# A three-helix minibinder for a Bacillales gamma-glutamyl cyclotransferase

The target is a gamma-glutamyl cyclotransferase from Bacillales, possibly one domain of a longer protein. This enzyme family releases 5-oxoproline from gamma-glutamyl compounds.

Target sequence: MMYFAYGSCMSERDFRCTVPHFEVMGRAVLDDHRLAFTRYSRGRQGGVADIVPSPGDRVEGVLYKIPARYVTELDWREGVPAGVYRREYVDVQCKGQLVSALTYVVVEKQLDEIAPSESYASIILDEGASLLSTHYTERVRRHIEHLRRRER

The binder's site on it mixes charge and grease. One helix offers Arg13, Asp14, Arg16, Cys17 and Thr18; another runs from Tyr70 through Glu73 to Trp76 and Glu78. Beside them lie strand and loop residues, including Arg39, Ser41, Arg42, Val48, Val84 and Tyr85. Arginines are plentiful, and Trp76 is the broadest greasy surface.

The binder is a 66-residue minibinder.

Starting design: MTKRERRMRRLIRRIRRLKRRIRRNADSDDDRFEDLRQQFFYYMREFREDFPDDFPDVYDEIMEFV

The predicted pose of the binder on its target:
């Protein structure tokens, strides 16, 4: 089973808590989407990551290969039983190939984005972004800073 | 506090303890780590079944999400 991670699951240490056995396929790119923080989470104390359709924009993440038996545990991590996130299949570019992969998207998105907490953003940018391009990581960092300034 | 509410709070505490133990043992790839994960999901399912009205709020506080 191919799984596209674009948030905290890009941290392999963090991901092992849910999926203890996986293969890192590499950096992957999702076209015509943008990274956004569309829902507040009490557990994260801030906005949580999402991908939204956005022609011409791109999301970078990590493509994993996982045993299919762990998909139910991923669903629980992602709040599928409570309708927080839902499964979606997307086509990502990885090592010159287009790969169909499982990912998760927020079900009920807020119109205005909510800045992620510093600790959650650090998991994405400092722990999880090692395979990602510098240009993408800098864009995400600037976007998060923009959201924080807007919220004061 | 009602007996039902006390049972719910005990279940929440059990789930939180299991989550902390899973995180502490994430570098271990043994039967104990797998047991902790299975217990966590077992009690999360029990919580949803027995306390459906409280499940969304507790879930939002416990889970990491994306």
């Amino acid at each position: 089973m191919m799984y596209f991670a674009y948030g905290s699951c890009m941290s392999e240490r963090d991901f092992r808590c849910t999926v203890p056995h996986f293969e890192v396929m590499g950096r992957a790119v999702l076209d015509d989407h943008r990274l956004a923080f569309t829902r507040y989470s009490r557990g994260r104390q801030g906005g949580v990551a999402d991908i939204v359709p956005s022609p011409g924009d791109r999301v970078e993440g990590v493509l994993y290969k996982i045993p299919a038996r762990y998909v139910t545990e991923l669903d629980w991590r992602e709040g599928v039983p409570a309708g927080v996130y839902r499964r979606e299949y997307v086509d990502v570019q990885c090592k010159g190939q287009l790969v169909s992969a499982l990912t998760y998207v927020v079900v009920e998105k807020q119109l205005d984005e909510i800045a992620p907490s510093e600790s959650y953003a650090s998991i994405i940018l400092d722990e999880g972004a090692s395979l990602l391009s510098t240009h993408y990581t800098e864009r995400v960092r600037r976007h998060i800073e923009h959201l924080r300034r807007r919220e004061r | 506090m009602t007996k039902r509410e006390r049972r719910m709070r005990r279940l929440i505490r059990r789930i939180r303890r299991l989550k902390r133990r899973i995180r502490r043992n994430a570098d271990s790839d043994d039967d104990r780590f797998e047991d902790l994960r299975q217990q966590f999901f077992y009690y999360m399912r029990e919580f949803r079944e027995d306390f459906p009205d409280d499940f969304p709020d507790v879930y939002d506080e416990i889970m990491e999400f994306v």

Its first helix and the loop after it meet the target's Arg13–Cys17 region. The second helix lies along Glu73 and Trp76, and the third helix and C-terminal tail cover Arg42, Arg77 and the nearby strands. Every structure and binding outcome described here is a computer prediction; none has been measured in a laboratory.

## E61P

Glu61 sits near the end of the binder's third helix, where its negative charge forms a salt bridge with the target's Arg42. This round replaces it with proline.

Predicted affinity is lower, so Glu61 stays. Pro61 only grazes Arg42 and Gly43. The likely reason is charge: proline has none to offer an arginine. The binder's Arg23 also loses its salt bridge with the target's Asp14.

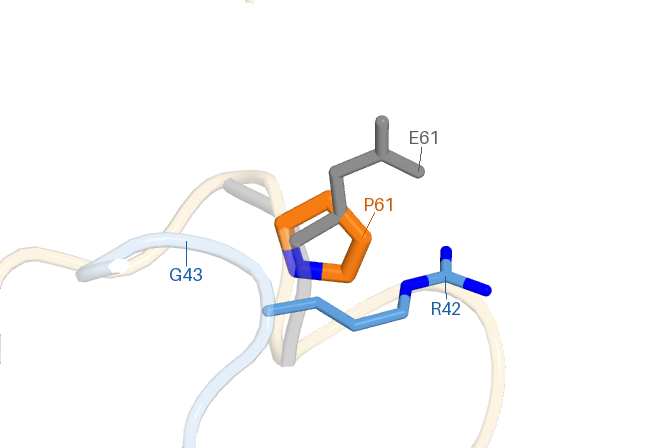
E61P beside the target's Arg42 and Gly43, with the old side chain in gray, the new one in orange and target residues in blue. Dashes in these pictures mark polar contacts in a single prediction; only those that persist from model to model count as bonds in the text.

## F55W with D60W

Both changes are in the third helix. Phe55 lies against the target's Trp76, Pro81 and Ala82. Asp60 forms a salt bridge with Arg39, its side chain hydrogen-bonds to the backbone of Arg42, and its own backbone pairs with that of Gly43.

The double change is predicted to impair binding, and neither half is kept. Trp55 still covers Trp76 and Pro81, but Trp60 rests on Val84 and has none of Asp60's polar bonds. A neutral ring probably cannot stand in for an acid among arginines, though this round cannot say which change does the harm.

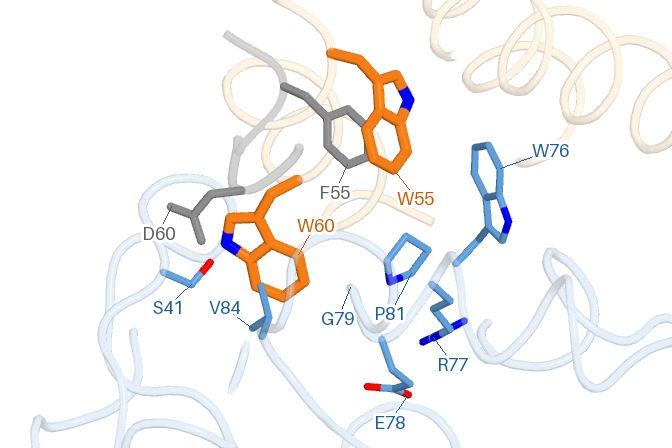
F55W and D60W, with the target's Ser41, Trp76, Arg77, Glu78, Gly79, Pro81 and Val84.

## D60N

Here Asp60 changes alone, to asparagine, which is nearly the same size but uncharged. At stake are the same bonds to the target's Arg39, Arg42 and Gly43.

This is expected to be a weaker binder, and Asp60 remains. Asn60 stays close to Arg39, Ser41, Arg42, Gly43 and Val84 but touches them only lightly, and the bonds are gone. Since size hardly changes, the missing negative charge is the likeliest cause.

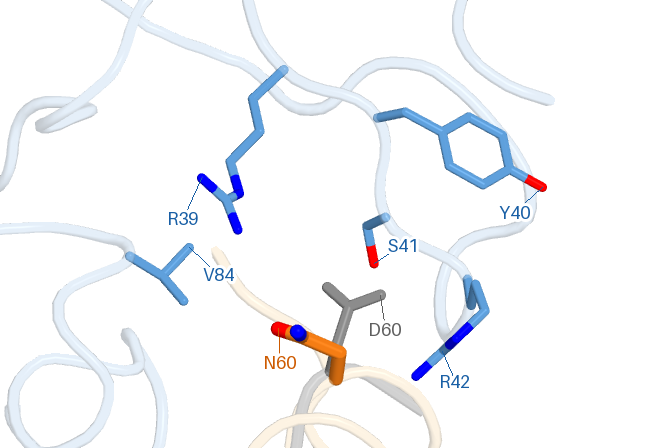
D60N near the target's Arg39, Tyr40, Ser41, Arg42 and Val84.

## D29M

Asp29 is in the loop between the first and second helices, hydrogen-bonded to the target's His21. Methionine takes its place.

The change is predicted to be harmless, with affinity about level, and it is not carried forward. Met29 gives up the bond to His21 but rests on Arg16 and Pro20. Greasy contact probably makes up for the lost polar one.

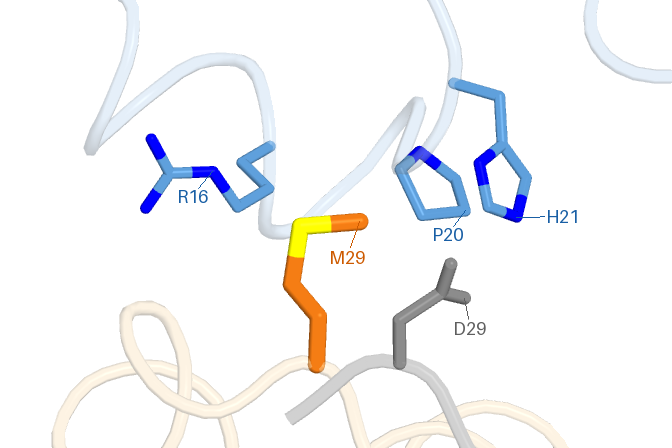
D29M with the target's Arg16, Pro20 and His21.

## D29E

The same Asp29 now becomes glutamate, which keeps the negative charge on a longer side chain.

The design is predicted to bind more weakly, and Asp29 is retained. Glu29 barely reaches Pro20 and His21, and the hydrogen bond to His21 disappears. Nearby, the binder's Asp27 loses its salt bridge with the target's Arg13. Unlike Met29, Glu29 gains no greasy contact to offset the loss, which may be why it fares worse.

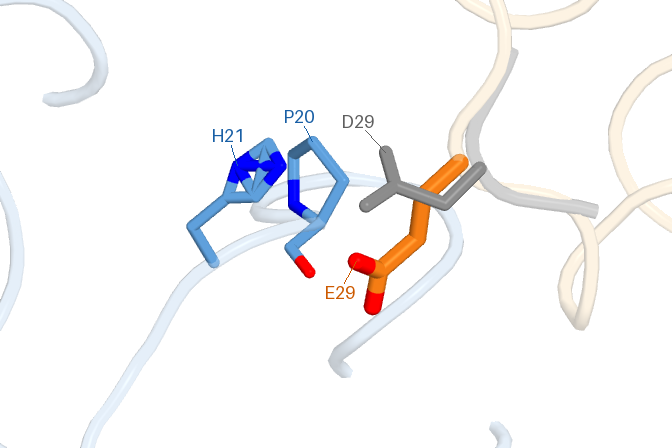
D29E with the target's Pro20 and His21.

## D60W with F65Y

Asp60 becomes tryptophan again, this time alongside a change in the C-terminal tail. There, Phe65 lies among the target's Ser41, Val48, Glu78, Gly79, Val84 and Tyr85, while its backbone bonds to Ser8 and Arg77.

Predicted affinity is far lower, and both changes are dropped. The model does not settle on a trustworthy binding position, so no new contacts can be read. Losing the acid at 60 fits the earlier rounds, but the share due to Tyr65 is unknown here.

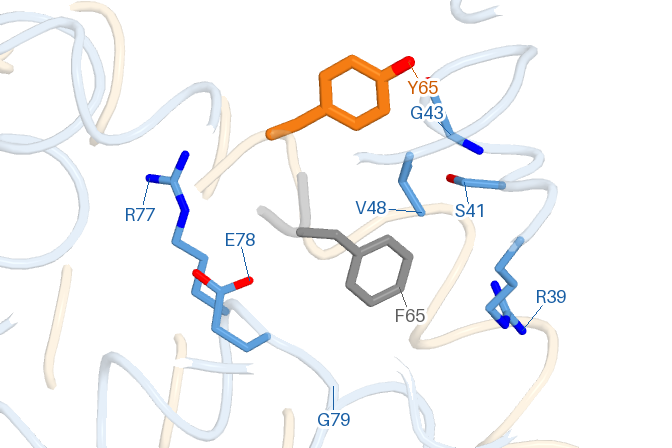
F65Y laid onto the earlier design's pose, with the target's Arg39, Ser41, Gly43, Val48, Arg77, Glu78 and Gly79.

## E64D

Glu64, in the tail, touches the target's Arg44 and hydrogen-bonds to it through its backbone. Aspartate keeps the charge on a shorter side chain.

Predicted affinity is essentially unchanged, and Glu64 stays. Asp64 preserves both links to Arg44, which probably explains the small effect. It also sits near the like-charged Asp14 of the target, and the binder's Arg23 loses its salt bridge with that residue.

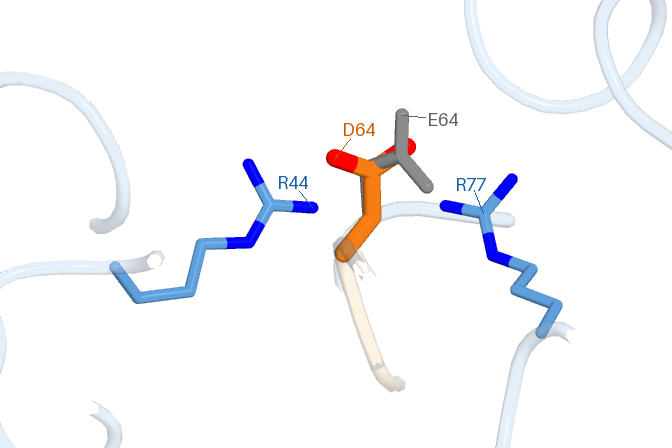
E64D with the target's Arg44 and Arg77.

## R23W with E64P

Arg23, in the first helix, forms a salt bridge with the target's Asp14 and touches Cys17. It becomes tryptophan, while Glu64, bonded to Arg44 through its backbone, becomes proline.

The pair is predicted to improve binding, and both changes enter the best design so far. Trp23 spreads over Arg13, Asp14 and Cys17, and its backbone bonds to Arg13. Pro64 keeps the backbone bond to Arg44 and now touches Arg77. Elsewhere, the binder's Asp57 gains a salt bridge with Arg42. Tryptophan's larger surface may help, but the two changes are never separated.

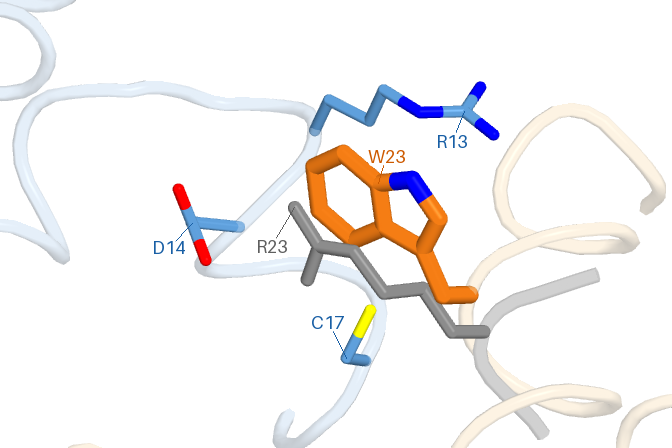
R23W against the target's Arg13, Asp14 and Cys17.

## I22V

Ile22, next to Trp23 in the first helix, rests on the target's Cys17. Valine is slightly smaller and equally greasy.

This is expected to be a stronger binder, and Val22 is carried forward. Val22 makes the same contact with Cys17. Around it, the binder's Asp27 now touches Arg13, Arg37 touches Cys17 and Phe41 touches Thr18, while Trp23 moves off Arg13 and Asp14 apart from its backbone bond. These mixed shifts do not clearly explain the gain.

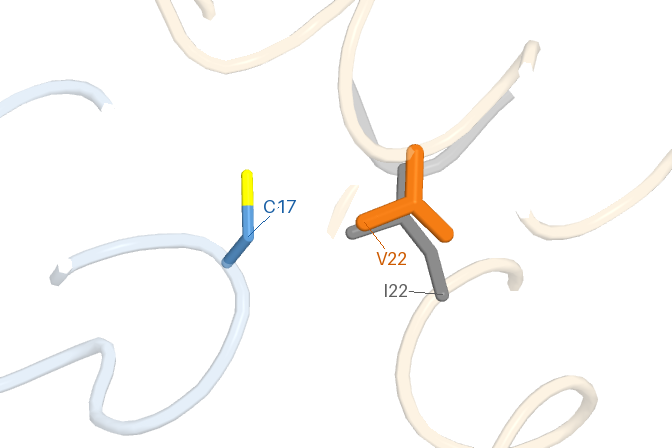
I22V at the target's Cys17.

## R37Q

Arg37, in the second helix, touches the target's Cys17 and Pro20. Its side chain also hydrogen-bonds to the backbone of Thr18 and forms a salt bridge with Glu73. Glutamine is polar but neutral.

The change is predicted to be very harmful, so Arg37 stays. Gln37 still touches Cys17 and Pro20 and hydrogen-bonds to the backbones of Cys17 and Thr18. What it lacks is the salt bridge with Glu73, so the lost positive charge is the likely problem. In the tail, Val66 also loses its backbone pairing with Ser8.

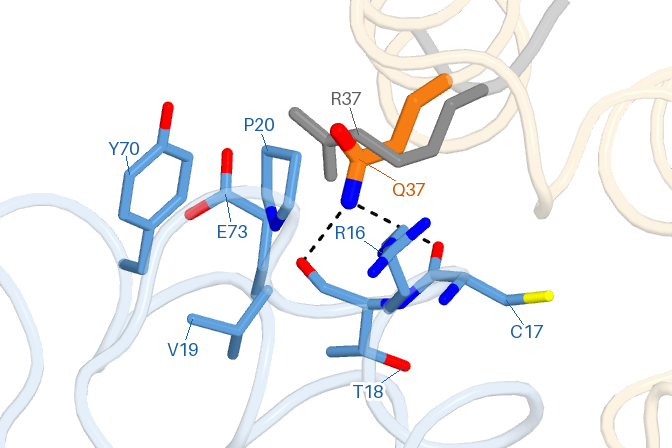
R37Q with the target's Arg16, Cys17, Thr18, Val19, Pro20, Tyr70 and Glu73.

## F65Y

This tail change now comes by itself. In the best design so far, Phe65 touches the target's Ser41, Glu78, Gly79, Val84 and Tyr85, and its backbone bonds to Arg77.

Predicted affinity is higher, and Tyr65 joins the best design so far. It keeps all those contacts and adds Val48. The binder's Arg37 also reaches Tyr70, and Asp57 forms a salt bridge with Arg42. Tyrosine retains the aromatic ring while adding a polar group, which may suit this mixed surface. The result also suggests that D60W did most of the damage when the two came together, although the surrounding design has since changed.

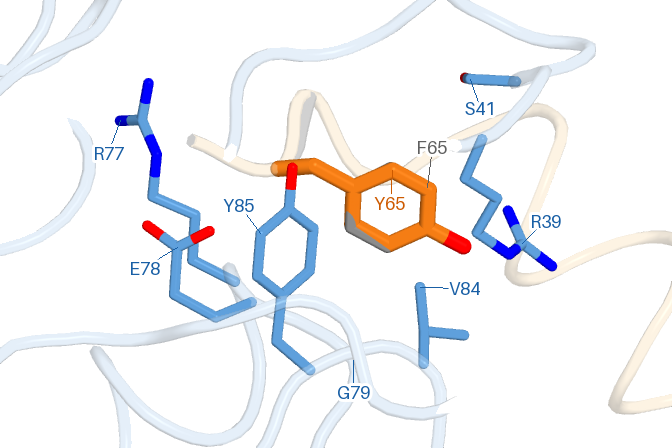
F65Y with the target's Arg39, Ser41, Arg77, Glu78, Gly79, Val84 and Tyr85.

## A26Y with F41H

Ala26, in the loop after the first helix, touches the target's Arg13 and bonds to Arg16 through its backbone. Phe41, in the second helix, lies against Thr18, Glu73 and Trp76. They become tyrosine and histidine.

Together they are predicted to bind much more weakly, and neither is adopted. Tyr26 keeps Arg13 but loses the bond to Arg16, while His41 only skims Glu73 and leaves Trp76. Swapping a greasy ring for a more polar one is a plausible cause, but the changes cannot be judged apart.

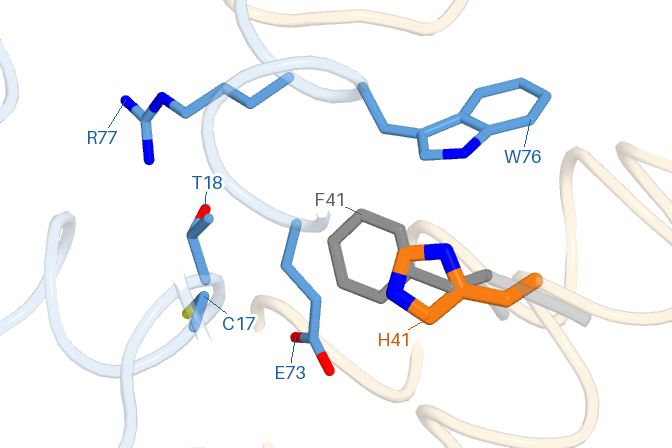
F41H with the target's Cys17, Thr18, Glu73, Trp76 and Arg77.

## Y65K

Tyr65 sits among the target's Ser41, Val48, Glu78, Gly79, Val84 and Tyr85, with its backbone bonded to Arg77. Lysine replaces the ring with a charged chain.

This is predicted to impair binding severely, and Tyr65 remains. Lys65 hydrogen-bonds to Ser41 and still touches Val48 and Tyr85, but it loses Glu78, Gly79, Val84 and the backbone pairing with Arg77. The binder's Asp60 also loses its salt bridge with Arg39. The missing aromatic surface is the likely reason.

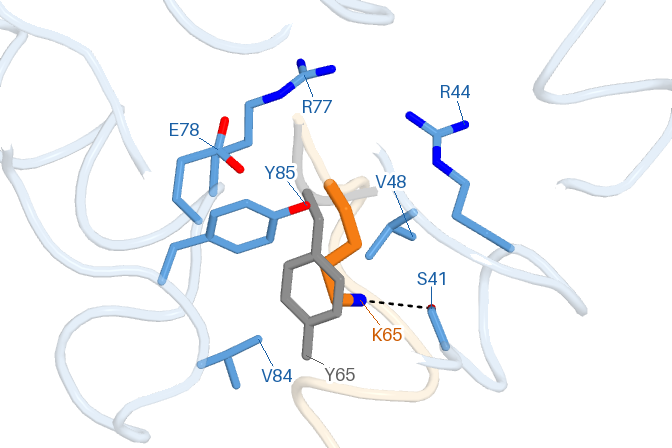
Y65K with the target's Ser41, Arg44, Val48, Arg77, Glu78, Val84 and Tyr85.

## R37Y with V66N

Arg37 holds its salt bridge with the target's Glu73, its bond to the backbone of Thr18, and contacts with Cys17, Pro20 and Tyr70. Val66, at the end of the tail, touches Tyr6 and Tyr85 and bonds to Ser8 and Glu78 through its backbone. They become tyrosine and asparagine.

The double change is expected to be a far weaker binder, and both are left out. Tyr37 keeps the bond to Thr18 and touches Glu73, but cannot form a salt bridge with it. Asn66 keeps its backbone bonds and gains a side-chain bond to Tyr6. The loss of charge at 37 is the likelier fault, though this round alone does not prove it.

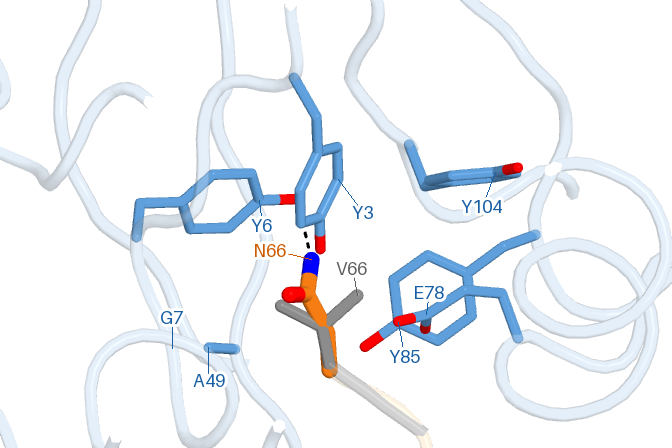
V66N with the target's Tyr3, Tyr6, Gly7, Ala49, Glu78, Tyr85 and Tyr104.

## A26V

Ala26 again touches the target's Arg13 and bonds to Arg16 through its backbone. Valine adds a little greasy bulk.

Predicted affinity barely moves, and Ala26 stays. Val26 keeps both links and also touches Cys17 and the side of Arg16. Against that, Trp23 loses its backbone bond to Arg13, and Asp57 its salt bridge with Arg42. These gains and losses may cancel out.

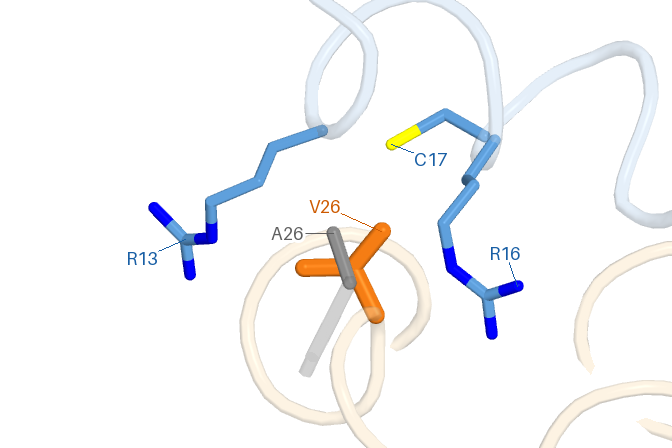
A26V with the target's Arg13, Arg16 and Cys17.

## M44L

Met44, in the second helix, rests on the target's Trp76. Leucine is also greasy and of similar size.

The swap is predicted to be neutral, and Met44 is kept. Leu44 still covers Trp76, as expected from such similar chemistry, although the binder's Met63 loses its own contact there.

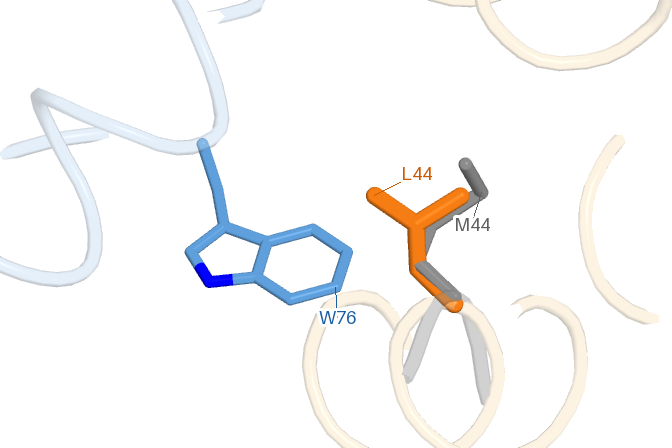
M44L against the target's Trp76.

## V66N

Val66 changes alone here, starting from the same contacts with Tyr6 and Tyr85 and the same backbone bonds to Ser8 and Glu78.

Binding is predicted to stay about the same, and Val66 remains. Asn66 keeps the backbone bonds, and its side chain bonds to Tyr6 and to the backbone of Tyr104. Those polar gains probably balance the lost greasiness. Because Asn66 is harmless alone, R37Y becomes the likely source of the earlier double change's harm.

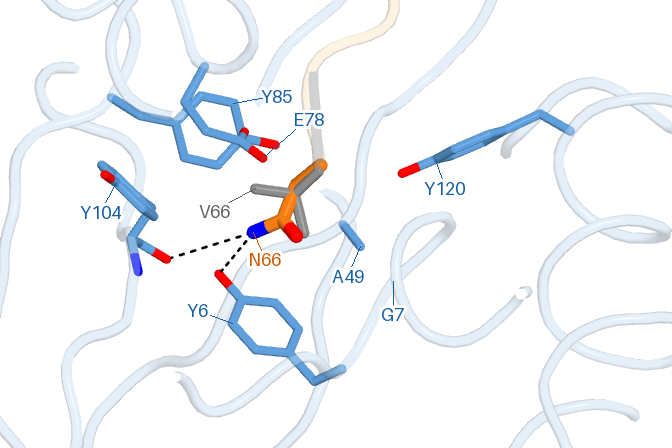
V66N with the target's Tyr6, Gly7, Ala49, Glu78, Tyr85, Tyr104 and Tyr120.

## The best design and what this target wants

The overall best design carries I22V, R23W, E64P and F65Y, and is predicted to bind far more tightly than the starting design.

Final design: MTKRERRMRRLIRRIRRLKRRVWRNADSDDDRFEDLRQQFFYYMREFREDFPDDFPDVYDEIMPYV

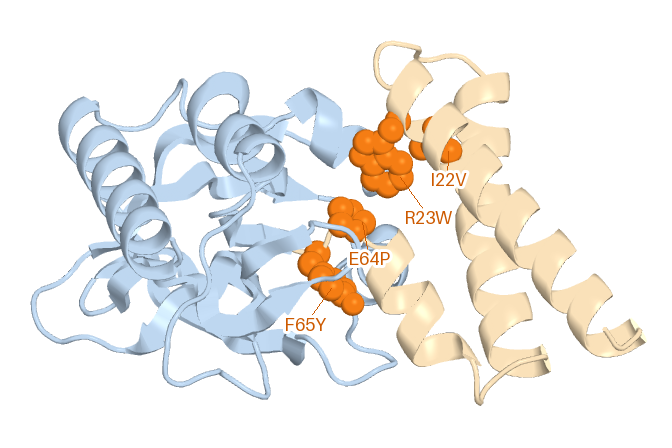
The whole final complex, with the target in pale blue, the binder in pale orange and the side chains that differ from the start as orange spheres.

The predictions favor matching charge to charge at a few fixed points. Position 60 wants aspartate, facing the target's Arg39 and Arg42; even neutral asparagine is predicted to hurt. Position 61 favors an acid for Arg42 over proline. Position 37 wants arginine opposite Glu73, since neutral glutamine is costly and tyrosine probably is too.

Between these points, the target favors broad, greasy contact. Position 65 needs an aromatic ring, with tyrosine preferred to phenylalanine and lysine best avoided. Greasy side chains at 41 and 44 cover Trp76. Methionine and leucine are interchangeable at 44, whereas histidine at 41 looks risky, though it was tried only alongside A26Y. Near Cys17, valine is favored at 22. Tryptophan at 23 and proline at 64 are favored as a pair, with their separate merits unknown.

Some positions offer freedom. Position 66 accepts valine or asparagine, 26 accepts alanine or valine, and 29 accepts aspartate or methionine but not glutamate. These are better places to vary the design than the charged anchors at 37 and 60 or the ring at 65.